Interviewer: The target is an ATP-cone domain-containing protein from a marine sediment metagenome.

Its sequence is: MSDKKKSKVSVLHKVVRKVFKAKTIDEARNFIRECLESSKINEEDKQTMLDEITQITTLEKIHQYISNAILAYEGDRVI

The starting minibinder is: MFKFFRRLFRKLKRIFRKNPRKFSRRFRRLSKMKSREDIEKEMMEIVDLIAEEMEEEGEDDEELLLIVIFLAILFIEQ

Folding the sequences together gives this model.
Amino acid sequence: MSDKKKSKVSVLHKVVRKVFKAKTIDEARNFIRECLESSKINEEDKQTMLDEITQITTLEKIHQYISNAILAYEGDRVI
Amino acid sequence: MFKFFRRLFRKLKRIFRKNPRKFSRRFRRLSKMKSREDIEKEMMEIVDLIAEEMEEEGEDDEELLLIVIFLAILFIEQ
């Protein structure tokens, strides 16, 4: 495993830890905004993600969406 | 549907296809968990698996970050 790979995974773990330590959903959103702003992701993609973050966290059937899409690949869908 | 999340979801499905039973079992377990501490720990293991699969593809580091943020958002509400 390269040193660059360990560093990338360590950064990703920090993102997960900070999101789950947030006391409110607004605190988590602010941290995610900071991560996006410090990244090299282009401005259009950053803005699109920031706009969509709010709608995702209102739980419009997100769990159903993930379950259907990911689990259907393995067992519930012969197709 | 949101074009950003559709793109990330499409990428995630490609990663999932490489080890479908392993990822399916972990996501199923994750969706049943009630403790934020347990969810956080499982998410870190999933991140390790995703990073492993993307390294084999010669991955784009920016896409990996976006995928991790996407997953964190999806499961913060549990």

Designer: All structures and binding changes here are a model's predictions for each variant, not measurements.

Interviewer: Is the binder's M43Q variant expected to bind less well than the starting design?

Designer: Yes, weaker binding is predicted. M43, in the binder's third helix, rests against target V16 and F20, and with glutamine the model finds no reliable placement. A polar amide probably suits that greasy patch poorly. The starting design remains the running best.

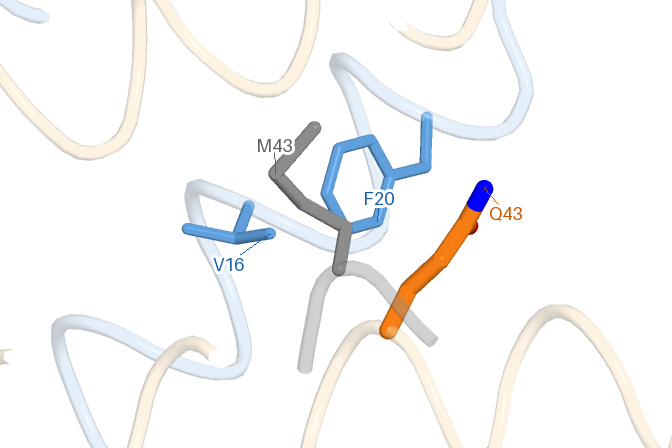
M43Q beside target V16 and F20, with the old side chain gray, the new one orange and target residues blue. Each close-up shows one of several predicted models, with close polar atoms joined by dashes; the discussion ignores those that don't recur across predictions.

Interviewer: Were the binder to carry F16L and E62R, how would it fare?

Designer: Likely worse than the running best. F16 in helix 1 contacts target I70 and Y73, while E62 in helix 4 meets target K40 and I41. The variant's placement is uncertain. Reduced aromatic contact or a positive charge beside that lysine could be responsible.

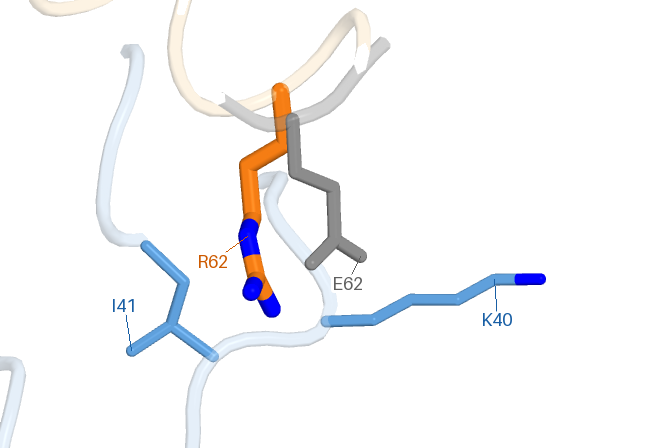
E62R near target K40 and I41.

Interviewer: Do F4H and R25D together favor or disfavor binding?

Designer: They are predicted to disfavor it. F4 in helix 1 lies against target M49 and E52, whereas R25 in helix 2 only grazes target E74. Aspartate might repel that glutamate, but no dependable complex emerges, and the two effects cannot be separated.

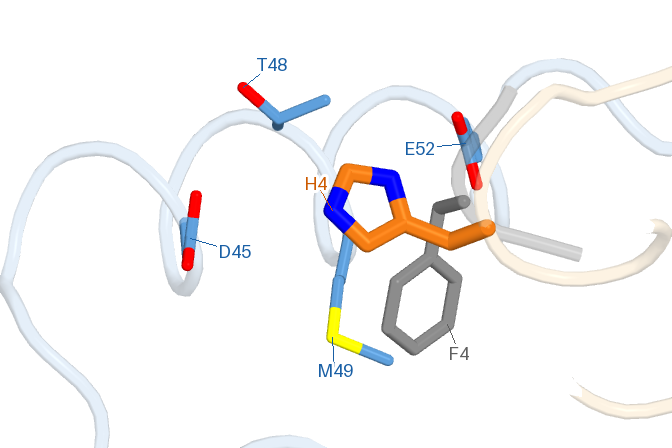
F4H with target D45, T48, M49 and E52.

Interviewer: Is weaker binding expected from R25D with F27K?

Designer: Yes, weaker binding is expected. F27 in helix 2 covers target I70, and lysine would put a charge on that hydrophobic surface, though the new arrangement is unresolved. R25D appears in both this variant and the previous one, so it may contribute too.

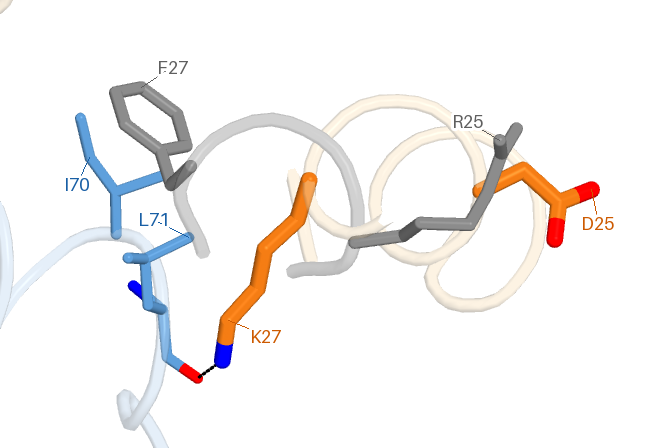
F27K and R25D, shown with target I70 and L71.

Interviewer: How would a binder carrying L65E and L74V fare?

Designer: Likely better, and it becomes the running best. In helix 4, position 65 moves from target L12 to V11, while position 74 keeps target I66 and trades I62 for H63. Binder I69 gains target V19 and F31, although binder F16 and E62 each lose a contact. The helix may seat more comfortably, but neither mutation can take sole credit.

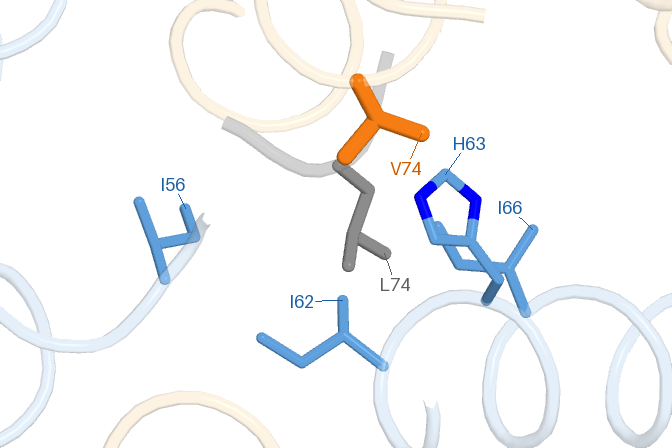
L74V among target I56, I62, H63 and I66.

Interviewer: Does F9A favor or disfavor binding?

Designer: It disfavors binding in the prediction. In the running best, F9 in helix 1 presses against target I66. Alanine only skims target Y65 and A69. Binder F5 picks up target Y65, but apparently cannot make up for the missing ring.

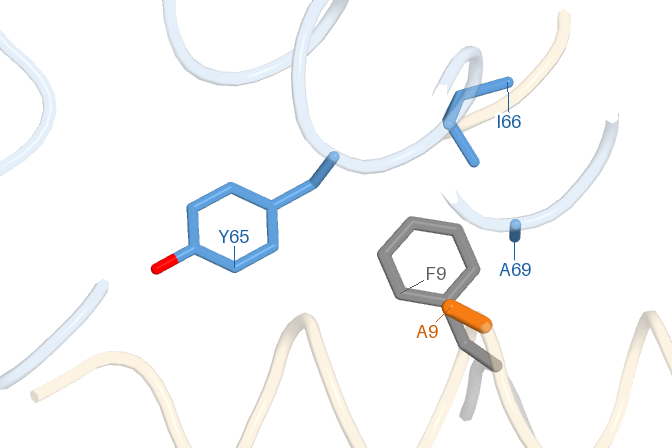
F9A beside target Y65, I66 and A69.

Interviewer: Would K3R with R36F be expected to bind less well?

Designer: Yes, the predicted binding is weaker. Position 3 in helix 1 keeps its backbone hydrogen bond to target E52. R36 in helix 3 hydrogen-bonds to the backbone of target F20 and A22. Phenylalanine still touches F20 but cannot supply those bonds, which may explain part of the loss.

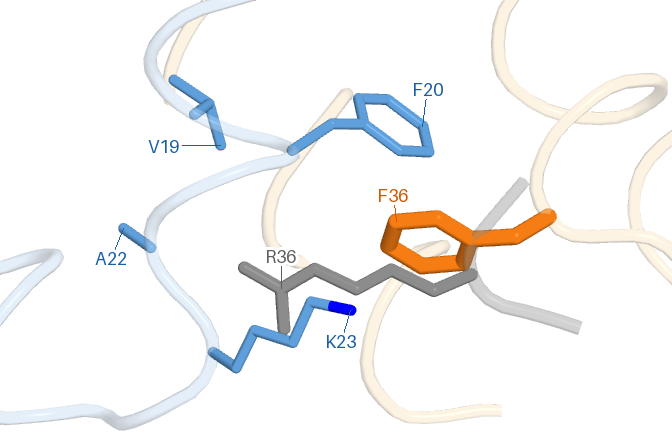
R36F with target V19, F20, A22 and K23.

Interviewer: Were the binder to carry R36L and L66A, how would it compare?

Designer: Likely far worse. Leucine cannot make the arginine's hydrogen bonds, and alanine shortens a helix 4 side chain that reaches target C35 and L36. Weakening two helices' contacts at once may be why the model cannot settle on a complex.

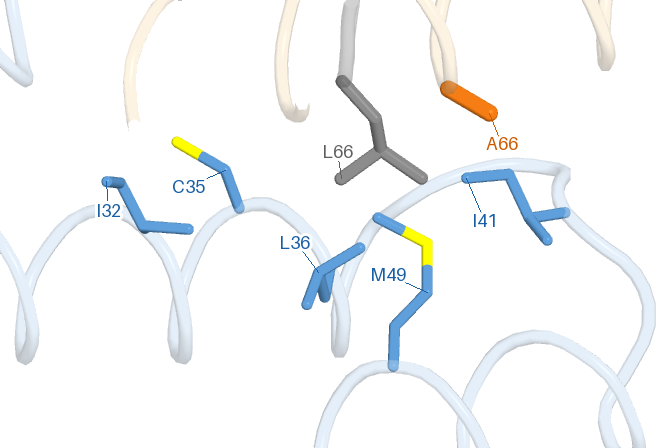
L66A amid target I32, C35, L36, I41 and M49.

Interviewer: Does A72L work for or against binding?

Designer: It strongly favors predicted binding and joins the running best. A72 in helix 4 touches only target V19, while leucine reaches V16, V19, F20 and I32, apparently filling a hydrophobic hollow. The binder shifts, gaining a salt bridge from its E40 to target K21. It gives up its R7 salt bridge to target D45 and its R36 hydrogen bond to target F20.

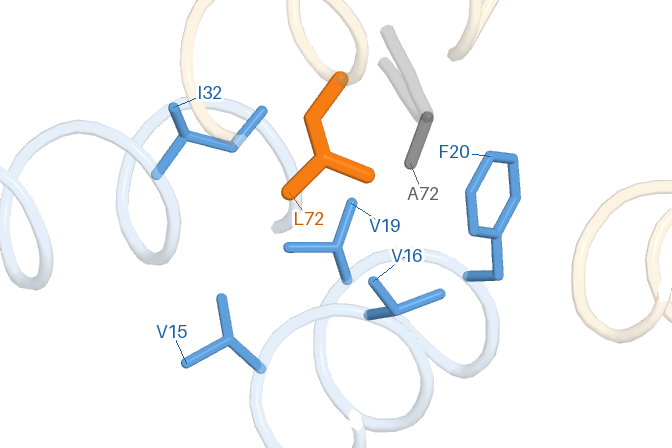
A72L among target V15, V16, V19, F20 and I32.

Interviewer: Is weaker binding to be expected from F4E with E52M?

Designer: Yes, much weaker binding is expected. Binder F4 lies across target D45, T48 and M49, with a backbone hydrogen bond to target E52. Glutamate retains only T48, and its charge probably suits these acidic surroundings badly. The binder's own E52, in helix 3, contacts target M1, which the replacement methionine hardly reaches.

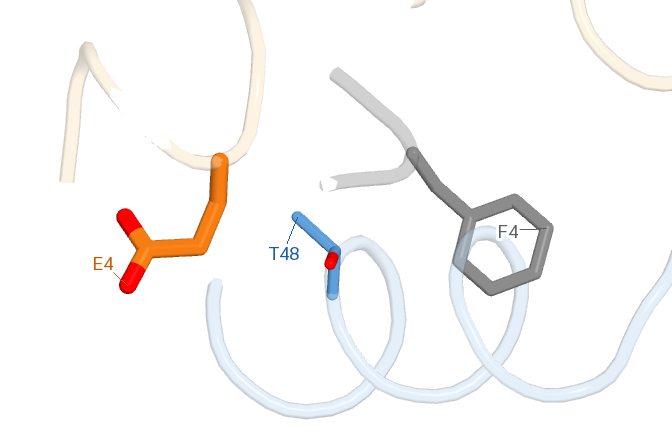
F4E near target T48, with the old binder laid onto the new pose.

Interviewer: How would the binder fare with F4H and M44L?

Designer: Likely better, so both are carried forward. H4 retains the phenylalanine's contacts and also leans on target E52. L44 in helix 3 keeps target H13, V16 and R17, though a backbone hydrogen bond to H13 goes. Binder E65 gains a hydrogen bond to target S39. F4H fares worse in the earlier pairing with R25D, so the partner mutation or the background seems to matter.

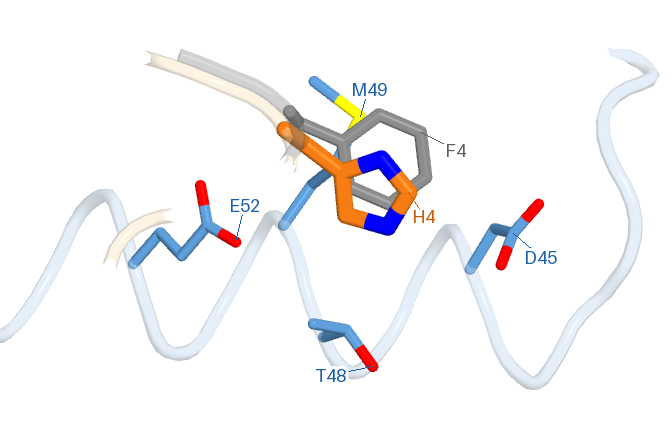
F4H against target D45, T48, M49 and E52.

Interviewer: Does D61W favor or disfavor binding?

Designer: It is predicted to disfavor it. D61 in helix 4 forms a salt bridge with target K5 and touches K8. Tryptophan spreads over target K8, V9 and L12 but sacrifices the bridge, and binder E55 and E59 lose hydrogen bonds. Charge pairing seems worth more here than extra surface.

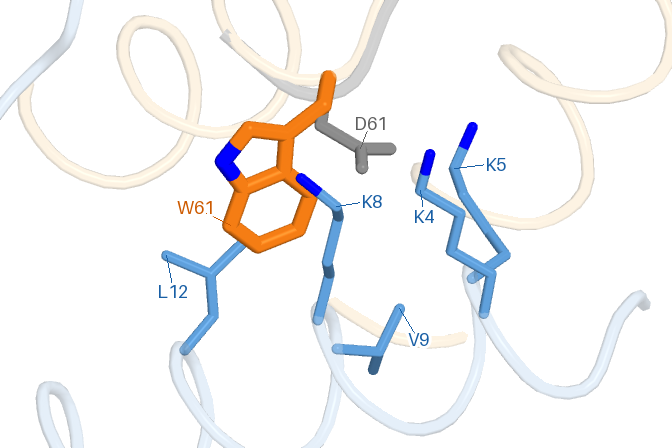
D61W with target K4, K5, K8, V9 and L12.

Interviewer: Would R36M with E59P be expected to bind more poorly?

Designer: Yes, far poorer binding is predicted. R36 rests on target F20, and E59, in a loop, makes a backbone hydrogen bond with target K5. Proline restricts the backbone and lacks an amide hydrogen, so it may distort that loop. Without a trustworthy pose, the cause stays open.

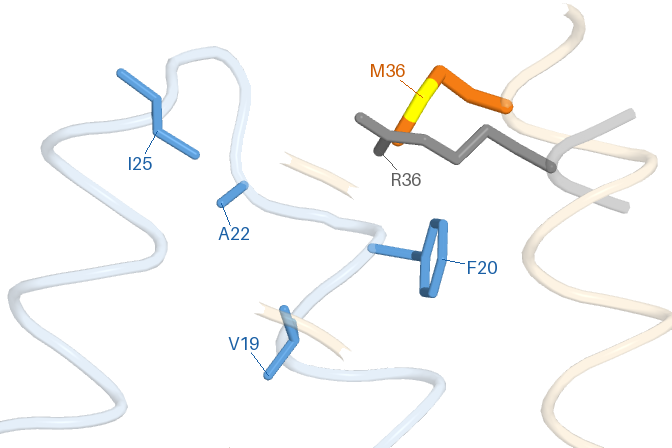
R36M near target V19, F20, A22 and I25.

Interviewer: Were the binder to carry E55I and F70Y, how would it do?

Designer: Likely far worse. E55 in helix 3 hydrogen-bonds to target S2, which an isoleucine side chain cannot do. F70 in helix 4 contacts target I66, where tyrosine might bury an unpaired hydroxyl. Both explanations are tentative, because the variant has no convincing placement.

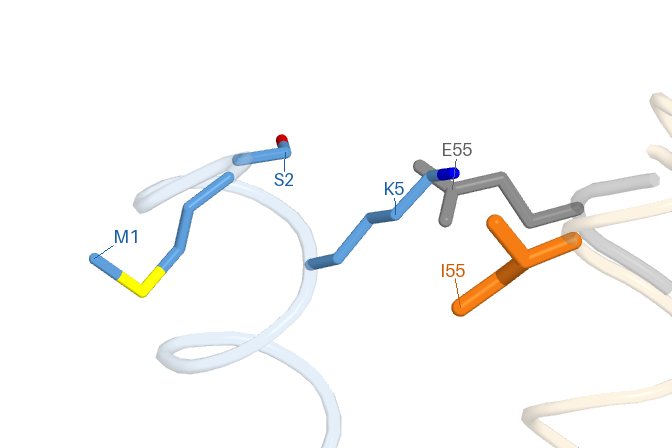
E55I beside target M1, S2 and K5.

Interviewer: Does E77I help or hinder binding?

Designer: It greatly hinders modelled binding. E77, in the binder's tail, touches target I25 and pairs with target R29. Isoleucine meets target H63 instead, and neighboring binder I76 loses target V19, F20 and I25. The salt bridge plausibly holds this end of helix 4 in place.

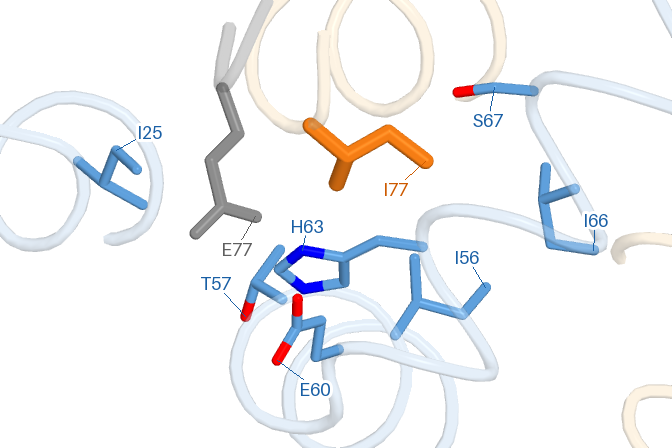
E77I with target residues including I25 and H63.

Interviewer: Is F2L with E65Y expected to bind less well?

Designer: Yes, much weaker binding is predicted. F2, in the opening loop, spans target E52, Q55, I56 and L59, while leucine keeps only E52. Tyrosine at 65 gains a hydrogen bond to the backbone of target C35, but forfeits the glutamate's salt bridge to K8 and hydrogen bond to S39. Either mutation could be costly.

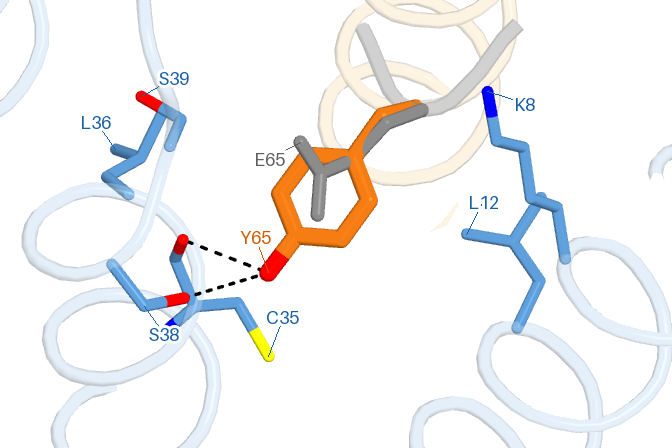
E65Y among target K8, L12, C35, L36, S38 and S39.

Interviewer: How would R36M with L66N fare against the running best?

Designer: Likely far worse. M36 preserves the contact with target F20. L66 now sits against target I41 and M49, and asparagine keeps only I41. A polar group in that hydrophobic spot is a plausible cause, though R36M also appears in another variant predicted to be much weaker.

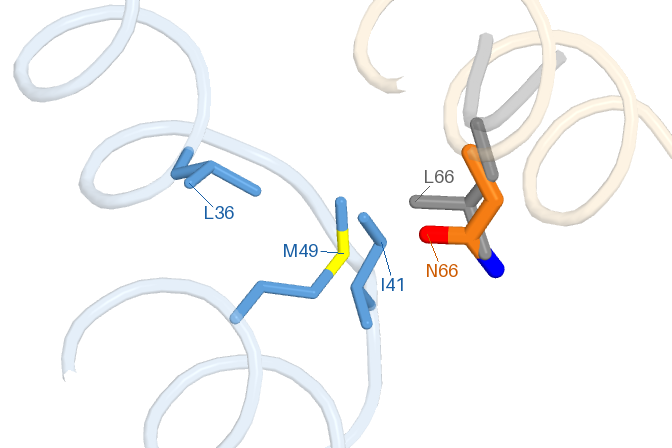
L66N beside target L36, I41 and M49.

Interviewer: Do S31I and E55L favor or disfavor binding?

Designer: They disfavor computed binding. Position 31 in helix 2 switches from target L71 to S67. L55 still touches target M1 and K5 but loses the glutamate's hydrogen bonds to S2. That suggests a polar side chain belongs there, although no variant changes position 55 alone.

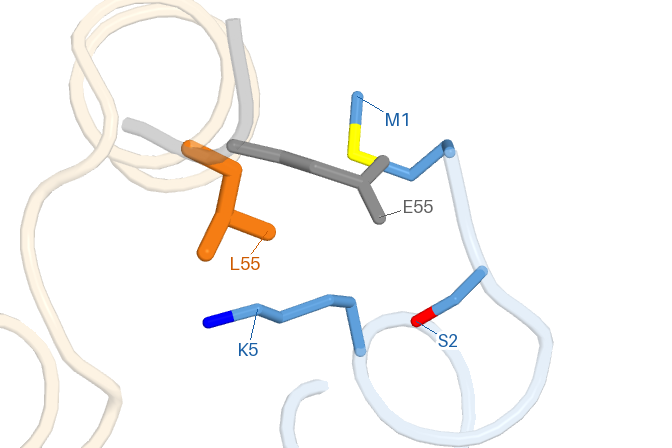
E55L with target M1, S2 and K5.

Interviewer: Which design comes out best overall?

Designer: The one carrying F4H, M44L, L65E, A72L and L74V. It is predicted to bind far better than the start, with a confidently modelled interface.

Its sequence is: MFKHFRRLFRKLKRIFRKNPRKFSRRFRRLSKMKSREDIEKEMLEIVDLIAEEMEEEGEDDEELELIVIFLLIVFIEQ

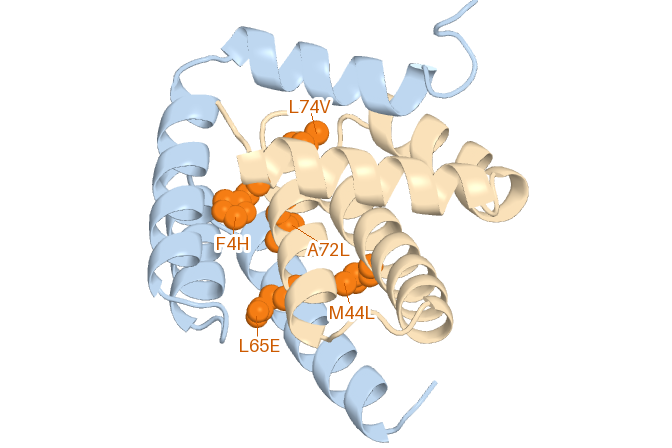
The final complex, with the target pale blue, the binder pale orange and side chains that differ from the start as orange spheres.

Interviewer: What does this target want from a binder?

Designer: The predictions favor a well-filled hydrophobic center with polar anchors at its edges. Single mutations give the clearest evidence. They support leucine at binder position 72 and methionine at 43 against target V16 and F20, phenylalanine at 9, and acidic residues at 61 and 77 facing target K5 and R29.

Paired mutations suggest, less firmly, keeping the binder's phenylalanines at 2, 16 and 27, a ring such as histidine at 4, arginine at 36, leucine at 66, and glutamates at 55 and 65. The predictions argue against shrinking the central hydrophobic side chains or making them polar, placing an acid near target D45 and E52, or trading the edge salt bridges and hydrogen bonds for hydrophobic bulk.